The target is a nucleotidyltransferase family protein from Rhizobium radiobacter. Its site combines a helical surface, a short strand and neighbouring loops, with several acidic side chains among them. The binder is a nanobody. All structures and binding effects described here are computed, and none is measured.

Target sequence: MARRSRLRHLFYGVTKYAVLQEDIMQLTIFQIEAIRGWARHEPLISEVYLFGSRAKGKATEASDTDIALRFTVDNSAVTGVFRLNGERWQNELASLTGLDISLSHLAGKDITPKHEQAVADHGVKLFSRQ

Starting nanobody: QVQLVESGGGLVQAEGSLRLSCLVSGDKFSRAMLGWYRQAPGKQREFVARINIVGNLAYADSVRGRFTISKDNSKKTLYLQMGSLQPEDTAVYYCRLKALREYWGQGTQVTVSS

Backbone model:
């Protein structure tokens, strides 16, 4: 089956992370690149994932955009780091993307088992620092 | 500490109107995503309307054009103006505030009679 346009004309040349077709991922290329640009300038963030309804292709225009963050620090420190920075990060991403961002942190299955499972089951990686 | 208190529910005839209010205590009102949800008997809680932190509005398809969400930052109050009410709008309506955590009110009953 022919798929809708694969963003072959990516302005940044990042075809490996090309936006899934709107029906599947339901994010625009501008929104994805805004998230990546944000993450590049946040040294505590090692990975960014889309999960939830948008990652499953089941979002409506009323849906939150569920974003999970993995960190460069040890898992035991992640919840504290997220508590101190998470509100600012959520507001920055919302302002940059115009989306209803709902941030979650990933601190290993012992600390954040539900989010680790959700990301493993259907997460879409948007950014990796390396 | 954030607390949300809904008011304005009640019994109304079909095609009628109601205005719900949600008073929010605490310091997160102006920097949070705010919304209304509802739960009819025997159903899951469903989305009704939302204002995000940049002011963009979203509505469930079933209420678009009939309901209007708004807020007053000085009064720390979220509103839902409900018009053209139908029996299927009968539910407990909940106010939601989403910063990093989410907070819910106790709900206010709206009943629309034929």
């Amino acid at each position: 089956m022919a798929r809708r346009s694969r963003l072959r004309h990516l302005f940044y040349g990042v075809t490996k992370y090309a936006v899934l077709q709107e029906d599947i991922m339901q994010l625009t290329i501008f929104q994805i690149e805004a998230i990546r640009g944000w993450a590049r300038h946040e040294p505590l963030i090692s990975e960014v994932y889309l999960f939830g309804s948008r990652a499953k292709g089941k979002a409506t225009e009323a849906s939150d955009t569920d974003i999970a963050l993995r960190f460069t620090v040890d898992n035991s420190a992640v919840t504290g780091v997220f508590r101190l920075n998470g509100e600012r990060w959520q507001n920055e991403l919302a302002s940059l993307t115009g989306l209803d961002i709902s941030l979650s942190h990933l601190a290993g299955k012992d600390i954040t088992p539900k989010h680790e499972q959700a990301v493993a089951d259907h997460g879409v990686k948007l950014f990796s620092r390396q | 500490q954030v607390q949300l208190v809904e008011s304005g529910g009640g019994l109304v005839q079909a095609e009628g109107s109601l205005r719900l209010s949600c008073l929010v205590s605490g310091d997160k009102f102006s920097r949070a995503m705010l919304g209304w949800y509802r739960q009819a008997p025997g159903k899951q809680r469903e989305f009704v309307a939302r204002i995000n932190i940049v002011g963009n509005l979203a509505y469930a398809d079933s209420v678009r054009g009939r309901f209007t969400i708004s807020k007053d930052n000085s009064k720390k109050t979220l509103y839902l103006q409900m018009g053209s009410l139908q029996p299927e709008d009968t539910a407990v309506y909940y106010c939601r505030l989403k910063a990093l955590r989410e907070y819910w009110g106790q709900g206010t009953q709206v009943t629309v009679s034929s």

Numbering is sequential along each chain, with no antibody scheme applied. At the start, the binder forms salt bridges from K28 to target E87, R50 to D64 and D100, R64 to E61, and R96 to D64. Binder I53, V54 and L100 lie against the helical surface. Each mutant is made from, and compared with, the best design so far, called the working design.

What does V54L, in the binder's CDR2, do?

Result: V54L is predicted to bind worse and is dropped. The valine rests against target S95, whereas the leucine mutant cannot be placed reliably on the target. Leucine reaches farther and branches differently, so it may fit less neatly, but there are no new contacts to confirm this.

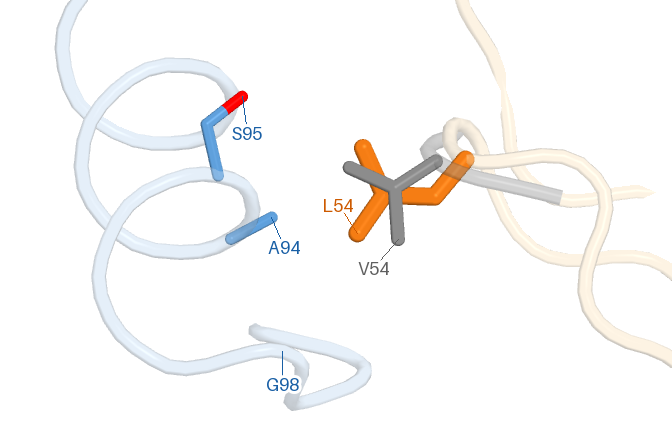
V54L beside target A94, S95 and G98, with the old side chain gray, the new one orange and the target's residues blue. These views use one predicted model apiece and draw its polar contacts as dashes; only those that persist from model to model count as bonds in the text.

How does A99H, in CDR3, compare?

Result: A99H brings a large predicted loss, so the starting design stays. The alanine hydrogen-bonds through its backbone to target Q90. Histidine could in principle do the same, yet the mutant has no dependable pose. Its bulky, polar ring may be hard to accommodate here.

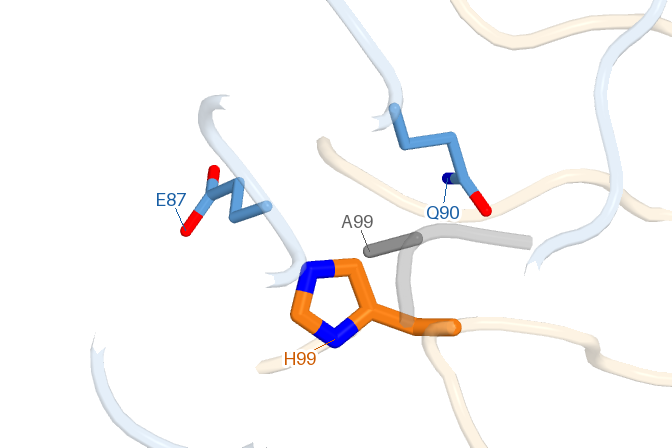
A99H with target E87 and Q90.

What follows from M33H, in CDR1?

Result: M33H is predicted to bind better and becomes the working design. Methionine only packs against target D100, while histidine keeps that contact and adds a hydrogen bond to the backbone of target I101. Elsewhere, binder V54 gains contact with target G98 and binder L100 with target Q90, although binder R50 loses its hydrogen bond to target A62. A ring that both packs and bonds to the strand probably suits this polar spot.

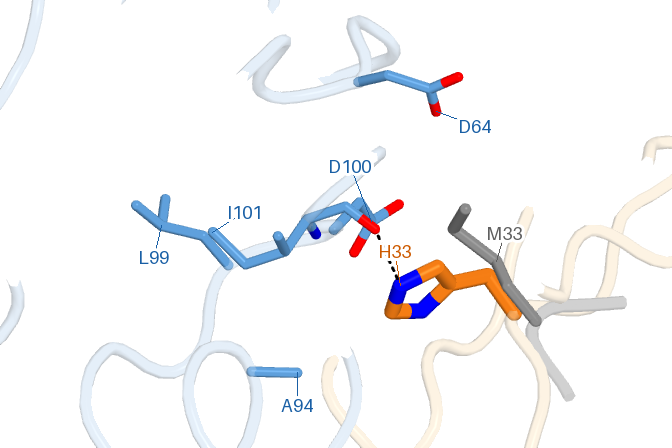
M33H among target D64, A94, L99, D100 and I101.

What happens when V54L in CDR2 is paired with L100F in CDR3?

Result: With V54L and L100F, the modelled interaction gets much weaker, and neither is kept. L54 touches target S95 and G98 as valine does. F100 retains leucine's contacts with target G86, E87 and Q90 and adds a backbone hydrogen bond to Q90, but loses F82. Binder H33 also loses its bond to target I101, and binder R50 its backbone bond to target E61 and its packing on D100. New salt bridges to target E61 and D100 apparently do not compensate for the altered fit.

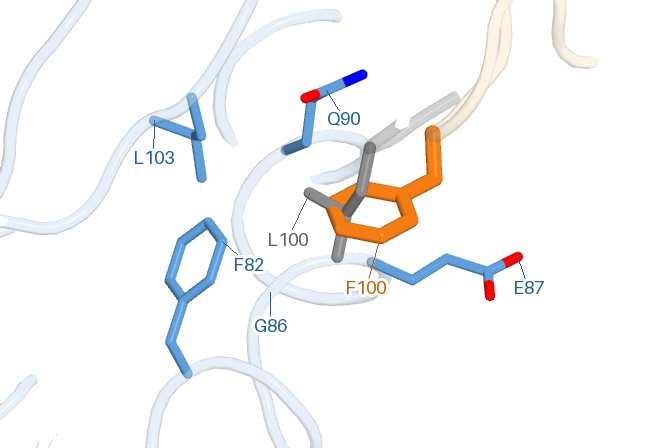
L100F with target F82, G86, E87, Q90 and L103.

How does a mutant carrying R50W, K98P and L100G fare?

Result: Together, R50W, K98P and L100G rank far worse and are discarded. In the working design, CDR2's R50 forms a salt bridge with target D100 and bonds to the E61 backbone. In CDR3, K98 hydrogen-bonds to target S102 and L100 covers the helical patch around F82. The mutant finds no convincing placement, plausibly because it sheds positive charge and a hydrophobic anchor, while proline and glycine may reshape the loop.

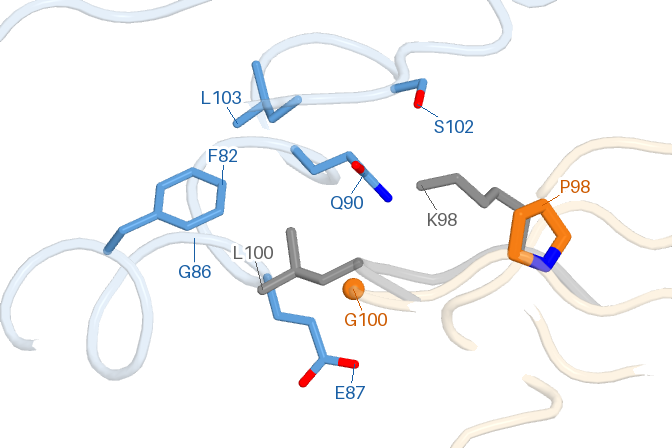
L100G and K98P, laid onto the earlier design's pose, near target F82, G86, E87, Q90 and S102.

What is the effect of L57F, in CDR2?

Result: L57F gives a predicted loss, and leucine stays. The leucine only grazes target E61, and phenylalanine makes no lasting target contact. Binder D61 now lies near target E61, so repulsion between these acids may contribute.

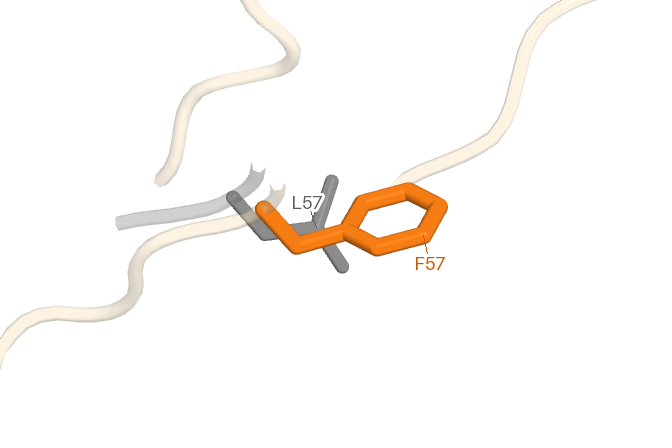
L57F, with no target residue close enough to be drawn.

Where does A99L, in CDR3, rank?

Result: A99L ranks worse, leaving the working design unchanged. Leucine preserves the backbone hydrogen bond to target Q90 and adds packing against E87. These contacts do not explain the loss, a reminder that touching more of the target is no guarantee of a predicted gain.

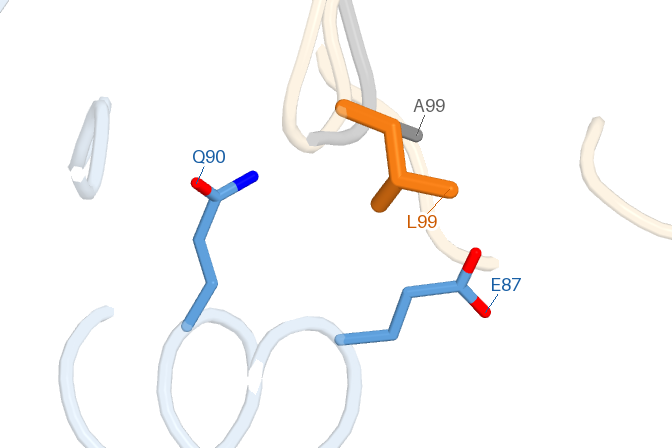
A99L beside target E87 and Q90.

What do R50N in CDR2 and L100N in CDR3 do together?

Result: The R50N and L100N mutant is predicted to bind far worse and is set aside. Its position on the target is uncertain. Asparagine cannot reproduce arginine's salt bridge to target D100, and its polar amide is probably a poor substitute for leucine against target F82. Either replacement, or both, could be responsible.

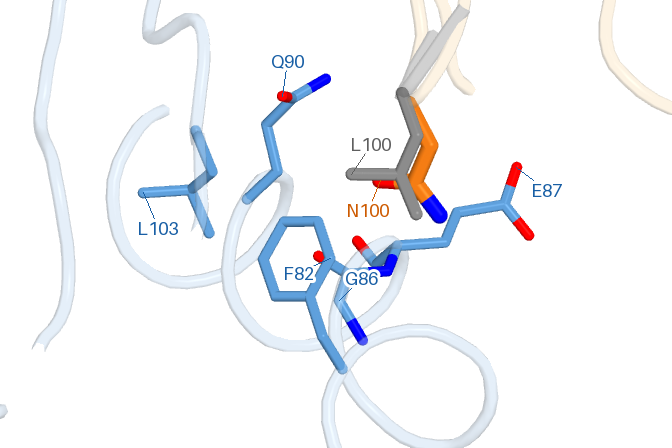
L100N, laid onto the earlier design's pose, with target F82, G86, E87, Q90 and L103.

How does the design respond to R31N in CDR1 with N56Q in CDR2?

Result: R31N with N56Q produces a large predicted loss, and the pair is dropped. R31 forms a salt bridge with target E87, whereas the shorter, neutral asparagine merely brushes E87 and N91. N56 hydrogen-bonds to the backbone of target G98, which glutamine hardly contacts. Binder N52 and V54 lose their hold on G98 too, suggesting that this part of CDR2 depends on precise side-chain length.

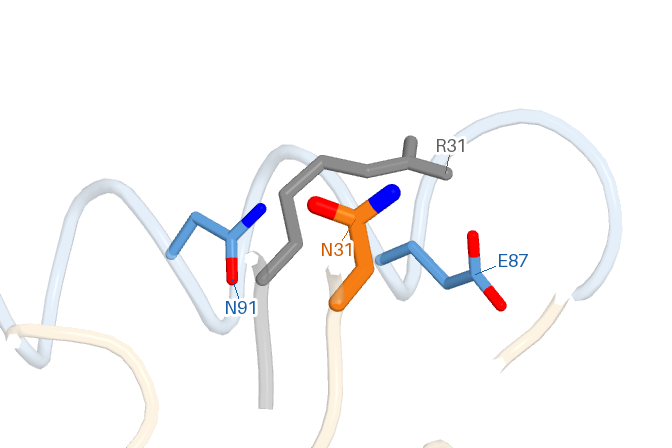
R31N with target E87 and N91.

What comes of H33I, in CDR1?

Result: H33I makes the modelled interaction much weaker, so histidine is retained. Isoleucine still packs against target D100 but cannot hydrogen-bond to the I101 backbone, and binder L100 loses contact with target Q90. Methionine and isoleucine both offer packing without that bond, and both rank below histidine, which points to the bond as the useful feature.

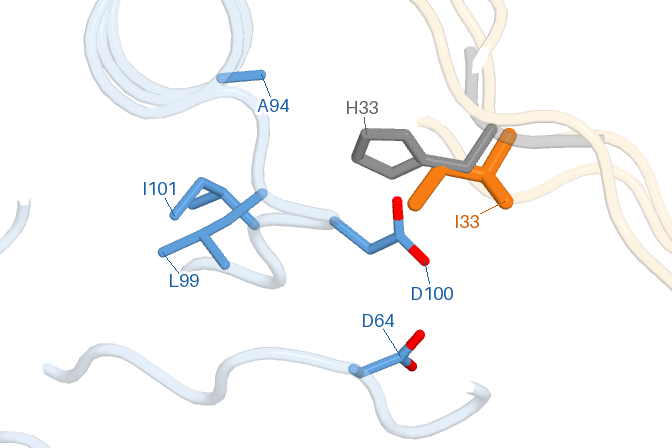
H33I among target D64, A94, L99, D100 and I101.

What if R31S, A58N and R96H are made, one in each CDR?

Result: R31S, A58N and R96H rank far worse and are not carried forward. In the working design, R31 pairs with target E87, A58 sits against E61, and R96 pairs with D64. No trustworthy pose emerges for the mutant. Serine and a mostly neutral histidine lack arginine's charge and reach, a likely cost at an acidic site, though the three effects cannot be separated.

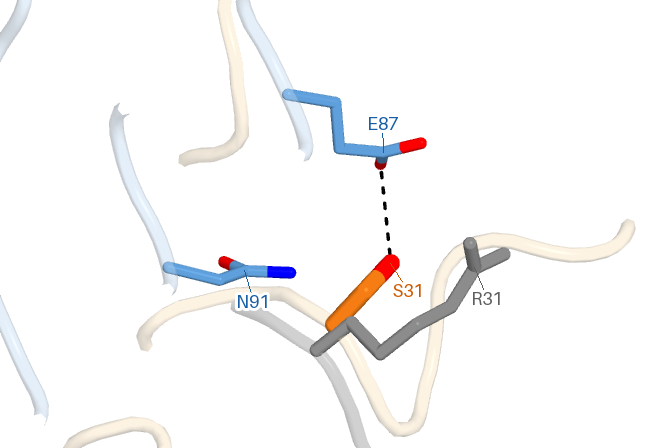
R31S beside target E87 and N91.

How do R50E and I53M in CDR2 combine with A99K in CDR3?

Result: The mutant with R50E, I53M and A99K is predicted to bind worse and is rejected. It adopts a different pose. E50 has no stable contact in place of arginine's links to target E61 and D100, as might be expected of an acid facing acids. Binder residue 53 moves from target N91 and A94 to G86, E87 and Q90. Residue 99 gives up its backbone bond to Q90, and the lysine pairs with target D64 and packs on D100, perhaps drawn to the region that R50 vacates.

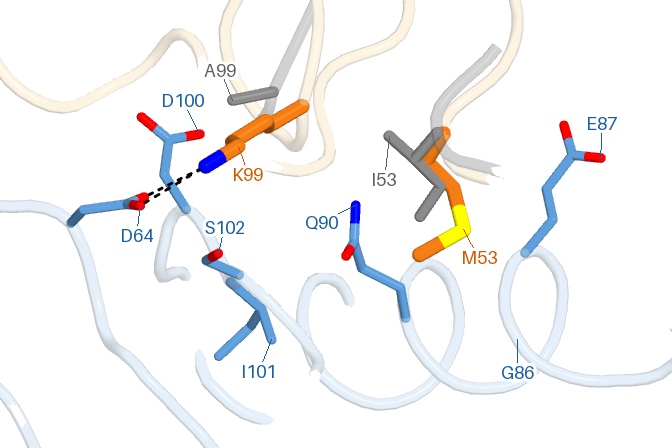
I53M and A99K, with the old binder laid onto the new pose, near target D64, G86, E87, Q90 and D100.

What is the outcome of K28G, N56A and R96V, spread across the three CDRs?

Result: A large predicted loss follows K28G, N56A and R96V, and none is kept. The original side chains supply a salt bridge to target E87, a hydrogen bond to the G98 backbone and a salt bridge to D64, respectively. None of the new side chains can make those interactions, which may be why the model cannot settle on a pose.

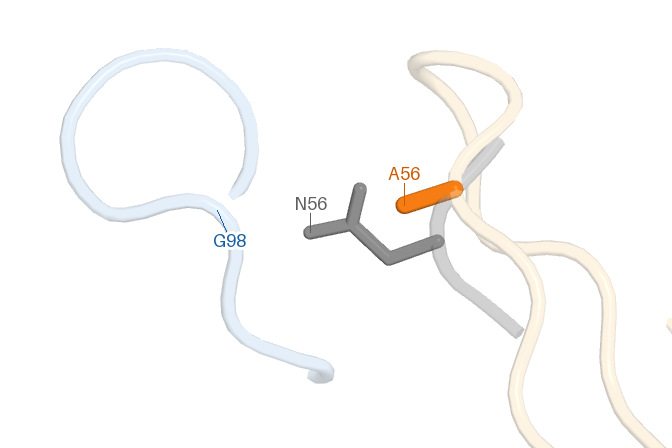
N56A beside target G98.

How does I53F in CDR2 fare alongside L100E in CDR3?

Result: With I53F and L100E, the binder is predicted to bind far worse, and the working design stands. I53 lies against target N91 and A94, and L100 against F82, G86, E87 and Q90. The mutant's placement is unreliable. Glutamate would bring negative charge close to target E87, and phenylalanine might crowd the helix.

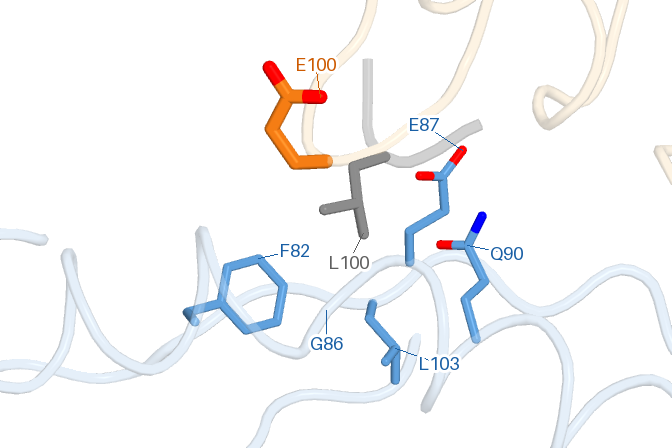
L100E with target F82, G86, E87, Q90 and L103.

What happens with A32S in CDR1, L57T in CDR2 and A99L in CDR3?

Result: A32S, L57T and A99L together rank better, and all three join H33 in the working design. Binder residue 32 has no persistent target contact before or after, and threonine gives up L57's glancing touch on target E61. L99 again packs on target E87 and keeps the backbone bond to Q90. Framework residue F47 gains contact with target E61, while binder R50 comes near the like-charged target R54 and binder L100 loses contact with Q90. Because A99L alone ranks worse, the gain seems to need one or both of its companions, but the contacts do not show why.

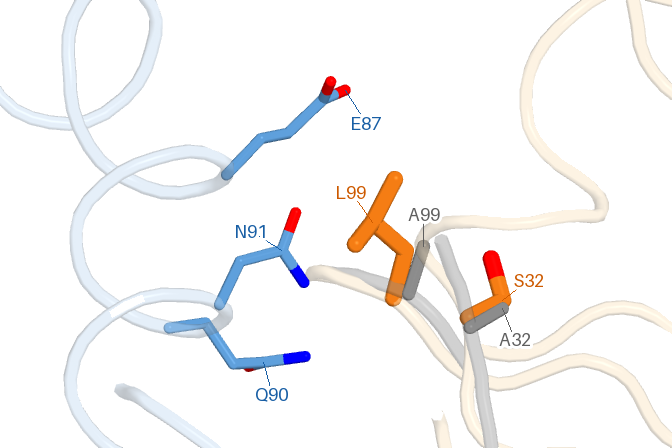
A99L and A32S with target E87, Q90 and N91.

What do R31L and H33Y in CDR1 do with R96Y in CDR3?

Result: The modelled interaction gets far weaker with R31L, H33Y and R96Y, so they are discarded. The mutant lacks a well-defined pose. Leucine and tyrosine cannot replace the arginines' salt bridges to target E87 and D64. Tyrosine at position 33 can hydrogen-bond, but may be too long to meet the target I101 backbone as histidine does.

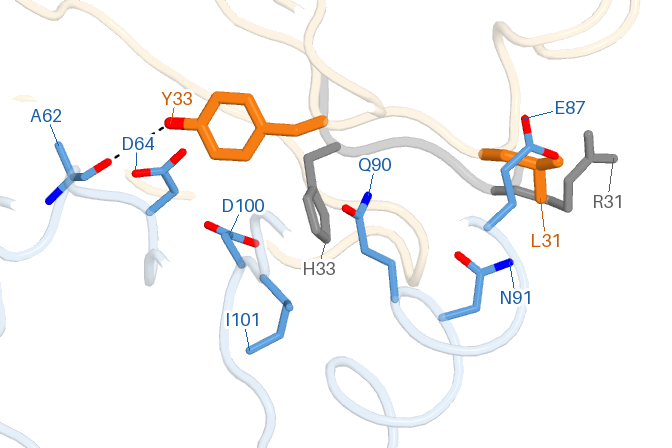
H33Y and R31L near target D64, E87, N91, D100 and I101.

Where does the pairing of G55D in CDR2 and R101N in CDR3 rank?

Result: G55D with R101N yields a predicted gain, and both enter the working design. Neither position holds a steady target contact before or after, so contacts do not explain it. An effect on loop shape or charge distribution is possible, and neither replacement can be credited alone.

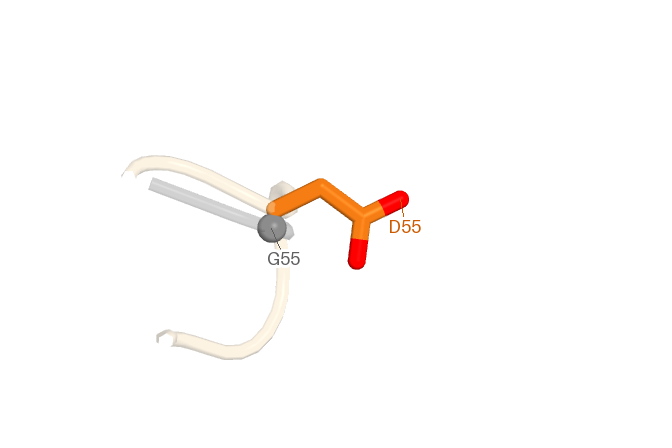
G55D, with no target residue near enough to be drawn.

The best design overall carries A32S, M33H, G55D, L57T, A99L and R101N. It ranks far better than the start, and its interface is predicted with confidence.

Final nanobody: QVQLVESGGGLVQAEGSLRLSCLVSGDKFSRSHLGWYRQAPGKQREFVARINIVDNTAYADSVRGRFTISKDNSKKTLYLQMGSLQPEDTAVYYCRLKLLNEYWGQGTQVTVSS

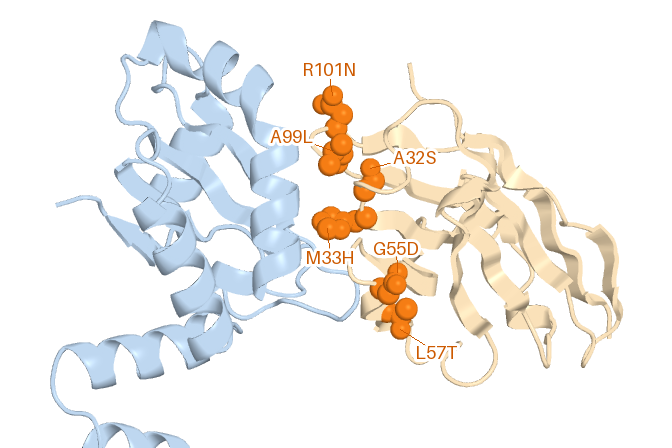
The whole final complex, with the target pale blue, the binder pale orange and side chains that differ from the start as orange spheres.

Against this target, the predictions favor long, positive side chains facing the site's acids: binder K28 and R31 at target E87, R50 at D100, and R96 at D64. They also favor polar groups that reach the target's backbone, with binder N52 and N56 at G98 and H33 at I101. Histidine at position 33 has the clearest support, since single replacements isolate its effect.

On the helical surface, the favored side chains are aliphatic and moderate in size: binder I53 against target N91 and A94, V54 against S95 and G98, and L100 against the patch around F82. Binder position 99 bonds to target Q90 through its backbone, and leucine there is favored only in company with S32 and T57. Positions without steady contacts, such as 55 and 101, can also matter.

The predictions argue against stripping or reversing the interface's positive charges, and against making binder L100 aromatic, polar, acidic or glycine, although that evidence comes from combined replacements. Single replacements argue against leucine at binder position 54, phenylalanine at 57, histidine at 99, and a side chain at 33 that packs without hydrogen-bonding to the target's strand.